Biochemist: The target is an HTH merR-type domain-containing protein from Lactobacillales: MSERELRRNLAILPIGTVRELTLLTDRQIRYYEKNNLVHPERGKGGQRRFSLYDVDQLLKIKDYLEAGDSIKDIQEIFAKQQRKAQEKHNSQDALRRSLQSEFAKIGRFGVK

The starting nanobody, numbered sequentially rather than by an antibody scheme, is: EVQLVESGGGLVQPGGSLTLSCAASGFTFSPDLMAWYRQAPGKKRELVAGVFVSGTTNYMDSVKGRFTISRDNAKNSVYLQMNSLRAEDTAVYYCAAYVSLPGLIEYWGQGTLVTVSS

Here is the predicted structure of the unmutated complex.
Amino acid sequence: MSERELRRNLAILPIGTVRELTLLTDRQIRYYEKNNLVHPERGKGGQRRFSLYDVDQLLKIKDYLEAGDSIKDIQEIFAKQQRKAQEKHNSQDALRRSLQSEFAKIGRFGVK
Amino acid sequence: EVQLVESGGGLVQPGGSLTLSCAASGFTFSPDLMAWYRQAPGKKRELVAGVFVSGTTNYMDSVKGRFTISRDNAKNSVYLQMNSLRAEDTAVYYCAAYVSLPGLIEYWGQGTLVTVSS
């Protein structure tokens, strides 16, 4: 995961900003959280804190519902997307390990 | 220095079309979210449309089907294609870019005026 992706996942946004960016109501946002479609963190005062990744996910939920998908359908769609992302990450790690092994065989280059 | 520069505003008749452009400079990577806002005289600023670096879009209900937001991540530019314009679309349109760092950083352009009048 790149540094930029890690920063996009930082849970820093209050629910007011999320409402502005998504045009969703508090009730809609809480309903999606209850159904495990978005996972905001809690700040020290117990308030919900969201990432920009969470905002993007909320907009995708909105689009899927408008397309006629049920909450259960969306849960399955998100689960499939998570598996695909994990498979890509594992492949990148395998490639990284393979390159490191090949450089170890050849020895080091350009070291003073 | 980050700068957002809007262009493409002007006077247009009802039913007409305009394309707004926003050129962003000074970013080392594409902003996470780019958006268009508008503010009519005496009214609060409102979100018109947004587009994430992933391509996900959002529109206010009154422009859905008439306006199309798009972005070019290579140029760090965002566009708003406005079709079937109405008098109620008259406003100053602002480009915004959002970057998630420690805290949310918001960047704003100077605005471009769109007037829809016969």

Where do they meet?

Structural biologist: The structures and binding effects here are all model predictions, not experimental results. The site is mostly helical, with target leucines L21, L52 and L59 among charged residues such as R4, R7, R8, D56 and K62. All three binder CDRs and some framework residues touch it. Each design is compared with the best so far, the reference.

Biochemist: What does S54->Y do in the binder's CDR2?

Structural biologist: S54 hydrogen-bonds to target D56. Predicted binding is about the same, so serine stays. Tyrosine rests against target R8 instead, perhaps offsetting the lost bond.

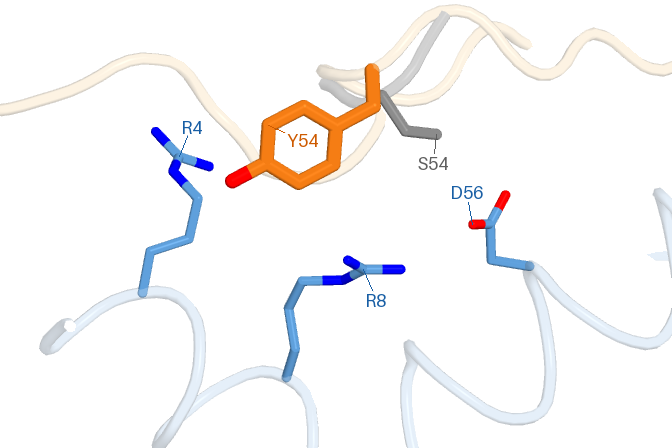
S54->Y near target R4, R8 and D56, with the old side chain gray, the new orange and target residues blue. These views use one predicted model apiece and draw its polar contacts as dashes; the discussion ignores those that don't recur across predictions.

Biochemist: And S100->A/G103->T in CDR3?

Structural biologist: S100 hydrogen-bonds to the target's R7 backbone and touches its L52, while G103 grazes its I12. Predicted affinity rises, making this the reference. A100 lies against R7, and T103 still only grazes I12. These contacts don't explain the gain, and neither replacement can take sole credit.

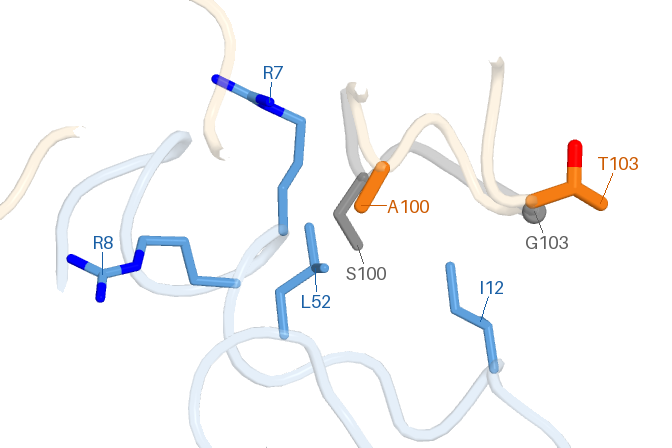
S100->A/G103->T near target R7, I12 and L52.

Biochemist: What about D32->R/N58->S?

Structural biologist: In CDR1, D32 forms salt bridges with target R4 and R7 and touches L52. In CDR2, N58 hydrogen-bonds to target K62 and the L21 backbone and touches L59. Predicted binding is far weaker, and no reliable pose emerges. Arginine may repel the target's arginines, and serine may be too short for asparagine's bonds.

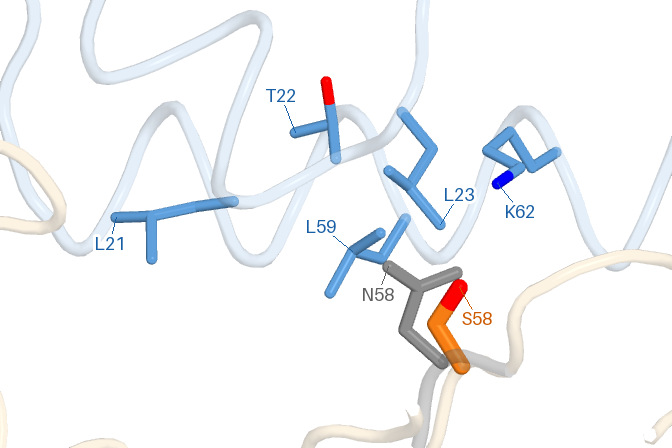
N58->S laid onto the earlier pose, near target L21, L59 and K62.

Biochemist: How does A100->I fare?

Structural biologist: A100 lies against target R7. Predicted affinity falls, although isoleucine reaches target I12 and L52 as well. A bulky, branched side chain may fit this loop poorly despite touching more.

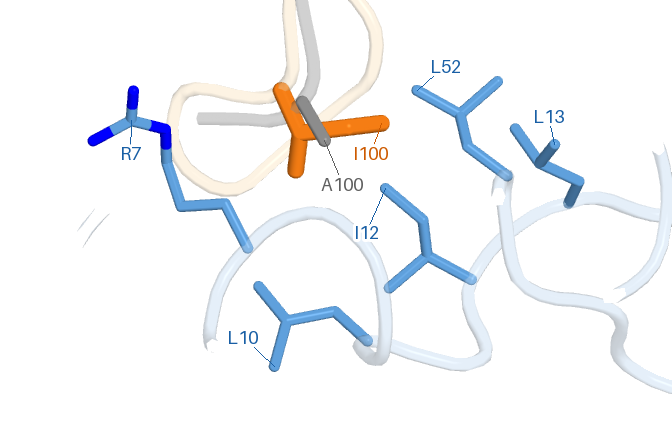
A100->I near target R7, I12 and L52.

Biochemist: And F52->Y/Y98->R?

Structural biologist: F52 in CDR2 sits against target L52, V55, D56 and L59, and Y98 in CDR3 against target L21. Predicted affinity falls steeply, with no dependable pose. Both replacements bring more polar groups to leucine surfaces, so either could be responsible.

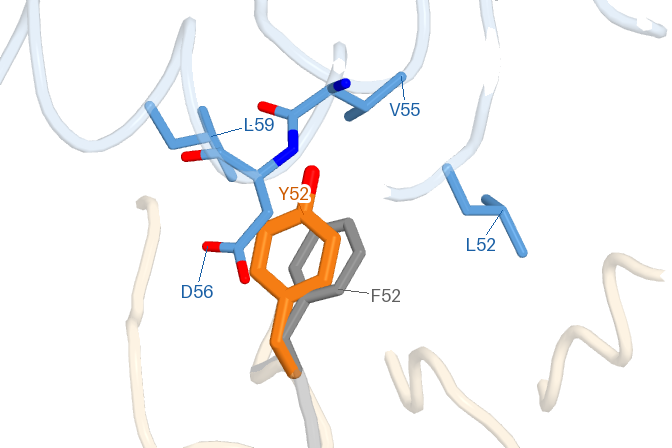
F52->Y laid onto the earlier pose, near target L52, V55, D56 and L59.

Biochemist: What happens with V53->Y/A100->S?

Structural biologist: V53 in CDR2 hardly reaches target R4, and A100 contacts target R7. Predicted binding is stronger, and this becomes the reference. Y53 lies against R4, the restored S100 keeps the R7 contact, and binder D32 gains a salt bridge to target R8. Aromatic rings often pair well with arginine, though this design doesn't isolate that effect.

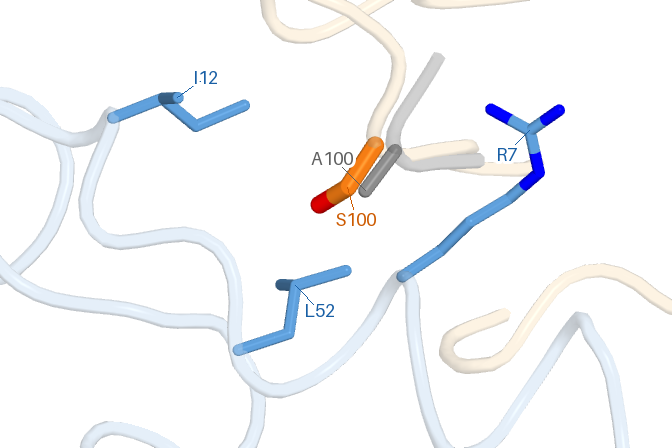
A100->S near target R7, I12 and L52.

Biochemist: And S54->F?

Structural biologist: S54 still hydrogen-bonds to target D56. With phenylalanine, predicted binding is weaker. The ring touches target R4 and cannot make that bond. Tyrosine lost it too without a clear cost, so the difference may lie in tyrosine's hydroxyl or the new neighbor, binder Y53.

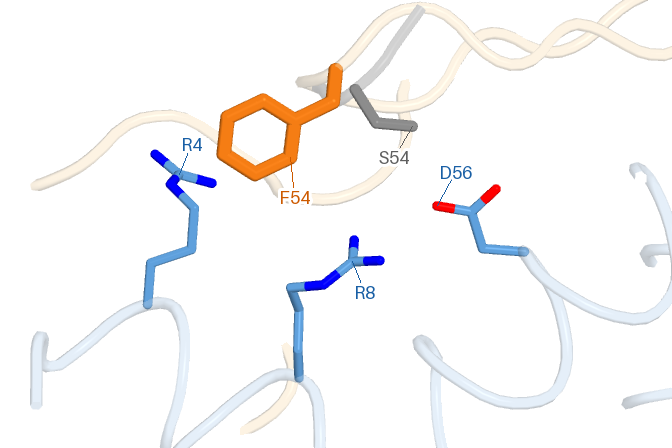
S54->F near target R4, R8 and D56.

Biochemist: What does D32->Y/F52->M do?

Structural biologist: D32 touches target R4 and forms a salt bridge with R8, while F52 covers target L52, V55, D56 and L59. Predicted affinity falls sharply. The pose shifts, with Y32 bonding to the target's R4 backbone and touching its R4, R7, R8 and L52. M52 keeps only D56 and L59. Losing the negative charge is a plausible cause, but the replacements come together.

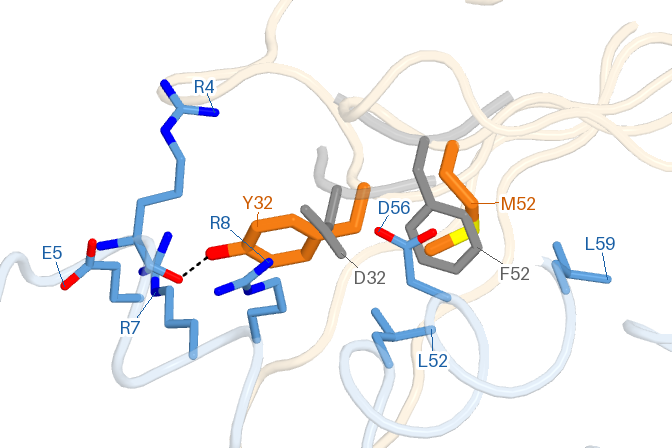
D32->Y/F52->M near target R4, R8, L52, D56 and L59.

Biochemist: How about F52->Y/T103->R?

Structural biologist: F52 covers that same patch, and T103 just brushes target I12. The design has much weaker predicted binding and no trustworthy pose. Both designs containing Y52 fare badly, suggesting its hydroxyl is hard to accommodate, but neither tests it alone.

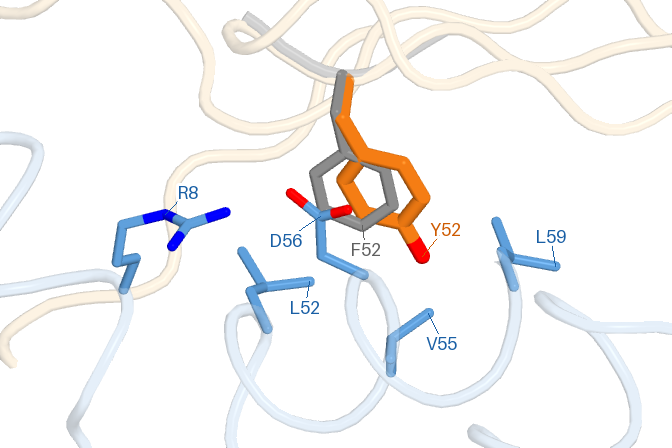
F52->Y laid onto the earlier pose, near target R8, L52, V55, D56 and L59.

Biochemist: And D32->E?

Structural biologist: D32 touches target R4 and pairs with R8's charge. Predicted affinity rises, so E32 joins the reference. It forms a salt bridge with target R4 and contacts R8 and L52. The extra methylene probably places the acid better among the arginines, despite approaching the target's negative D56.

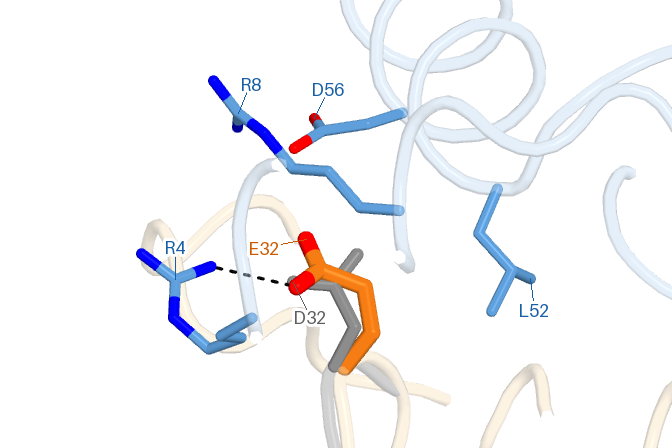
D32->E near target R4, R8, L52 and D56.

Biochemist: What about Y53->D/L101->W?

Structural biologist: Y53 rests on target R4, and L101 in CDR3 on target R7. Predicted binding is far weaker. W101 still touches R7, and D53 forms a salt bridge with R4, while binder E32 switches from R4 to R7. The acids may compete, or tryptophan may be too bulky.

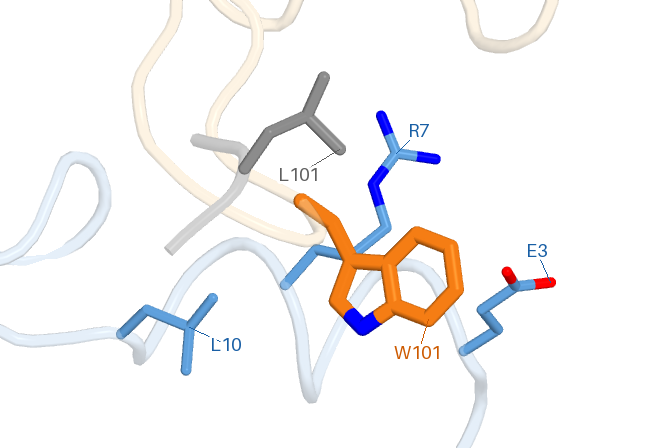
L101->W near target E3, R7 and L10.

Biochemist: And F29->E/N58->P?

Structural biologist: F29 in CDR1 touches target E3 and R7. N58 hydrogen-bonds to target K62 and the backbone of L21 and T22, and touches L59. Predicted affinity falls a long way, leaving the pose uncertain. Proline cannot make those bonds and may distort the strand, while glutamate may be repelled by E3.

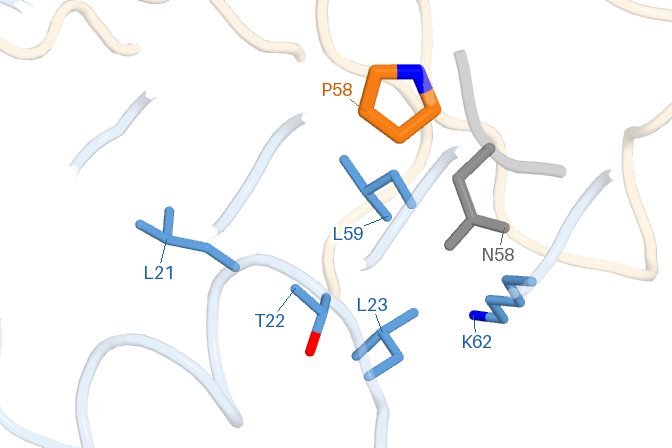
N58->P near target L21, T22, L59 and K62.

Biochemist: What does N58->T do?

Structural biologist: N58 has those same bonds to the target's backbone and K62. With threonine, predicted binding is much weaker. Only the contact with target L59 survives, suggesting a short hydroxyl side chain cannot replace the amide.

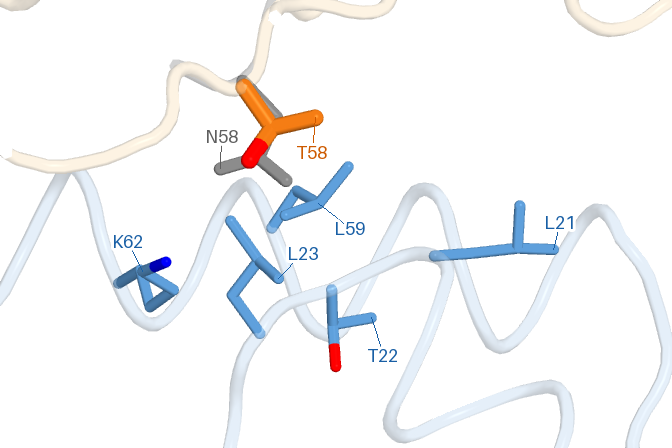
N58->T near target L21, T22, L59 and K62.

Biochemist: How does T56->W fare in CDR2?

Structural biologist: Binder T56 hydrogen-bonds to target D56 and leans on L59. There is a large fall in predicted affinity, and no reliable pose. Tryptophan probably sacrifices the bond and crowds the target's helix.

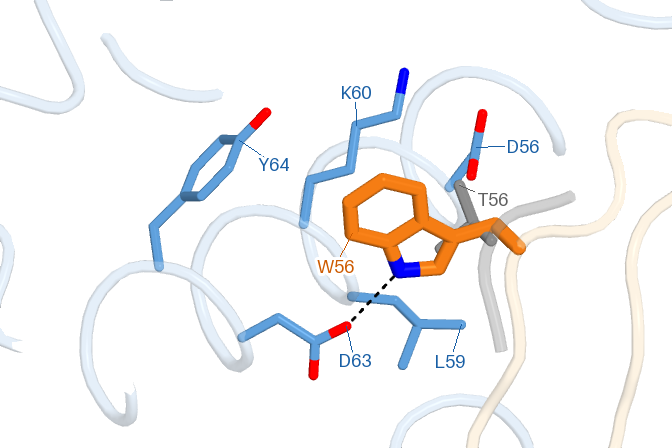
T56->W near target D56, L59, K60 and D63.

Biochemist: And N58->D?

Structural biologist: N58 links target K62 with the L21 and T22 backbone. Predicted binding is far weaker, without a credible pose. Aspartate has a similar shape and could attract lysine, but its side chain lacks the hydrogen-bond donor that the backbone carbonyls probably need.

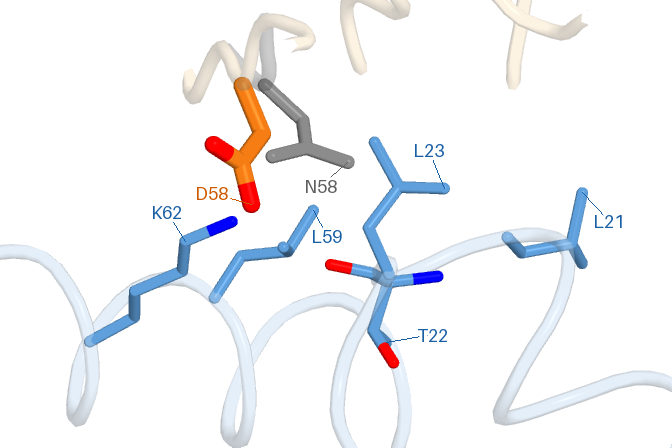
N58->D laid onto the earlier pose, near target L21, T22 and K62.

Biochemist: What about N58->S alone?

Structural biologist: N58 makes those bonds and touches target L59. Predicted affinity falls heavily. Serine keeps only L59, and binder L47 loses contact with target L23. As with threonine, the missing amide is the likely cause.

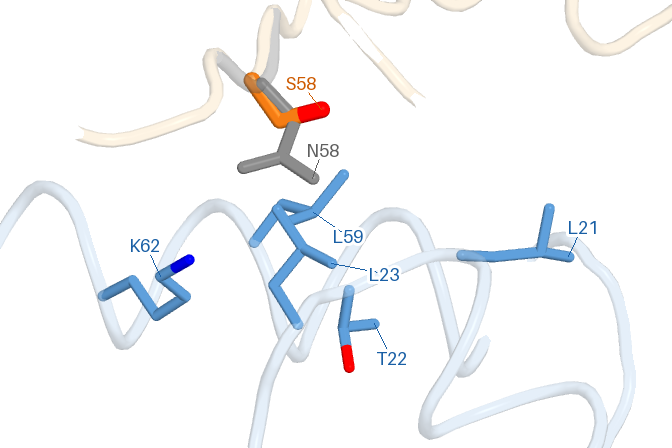
N58->S near target L21, T22, L23, L59 and K62.

Biochemist: And F52->M alone?

Structural biologist: F52 contacts target L52, V55, D56 and L59. Predicted binding is stronger, and this design becomes the reference. M52 touches only target D56 and L59, while binder T56 gains contact with target K60. Flexible methionine may let CDR2 settle better. This also points to Y32 as the problem in D32->Y/F52->M, although position 32 now holds glutamate.

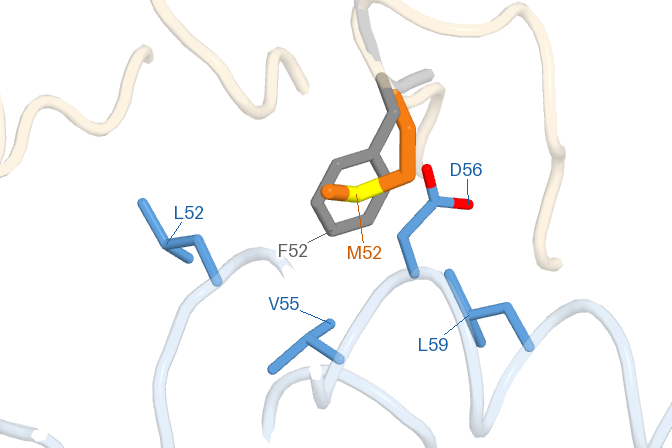
F52->M near target L52, V55, D56 and L59.

Biochemist: Which design is best overall?

Structural biologist: The one carrying D32->E/F52->M/V53->Y/G103->T, with far stronger predicted binding than the start: EVQLVESGGGLVQPGGSLTLSCAASGFTFSPELMAWYRQAPGKKRELVAGVMYSGTTNYMDSVKGRFTISRDNAKNSVYLQMNSLRAEDTAVYYCAAYVSLPTLIEYWGQGTLVTVSS

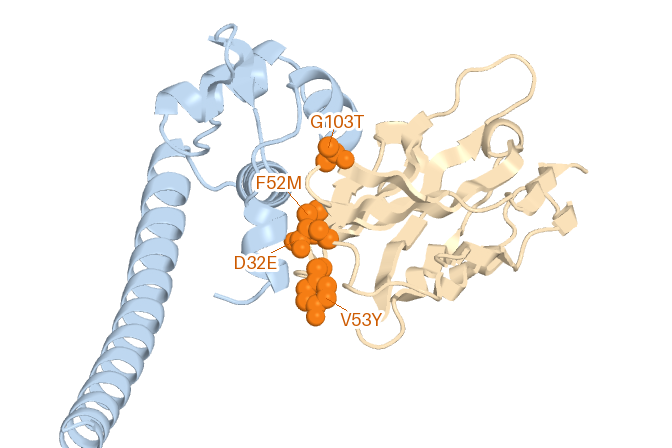
The final complex, with the target pale blue, the binder pale orange and side chains that differ from the start as orange spheres.

Biochemist: What does this target want from a binder?

Structural biologist: The predictions most clearly favor asparagine at binder position 58, where an amide can donate hydrogen bonds to the target's backbone and accept one from its K62. They favor glutamate at 32, which ends up bridging target R4 and R8, and flexible, nonpolar methionine at 52, against target D56 and L59. Small hydroxyl side chains at 54 and 56 suit target D56, though 54 is more forgiving, and a small residue suits 100.

Binder Y53 covers target R4, but neither it nor T103 is tested alone. Binder L33, L47 and Y98 cover target L21, and binder K64 pairs with target E66, though their individual contributions are unknown.

The predictions argue against replacing binder N58, even conservatively, and against bulk at 56 or 100. More tentatively, since the evidence comes from paired replacements, they disfavor tyrosine at 52 and losing the acid at 32.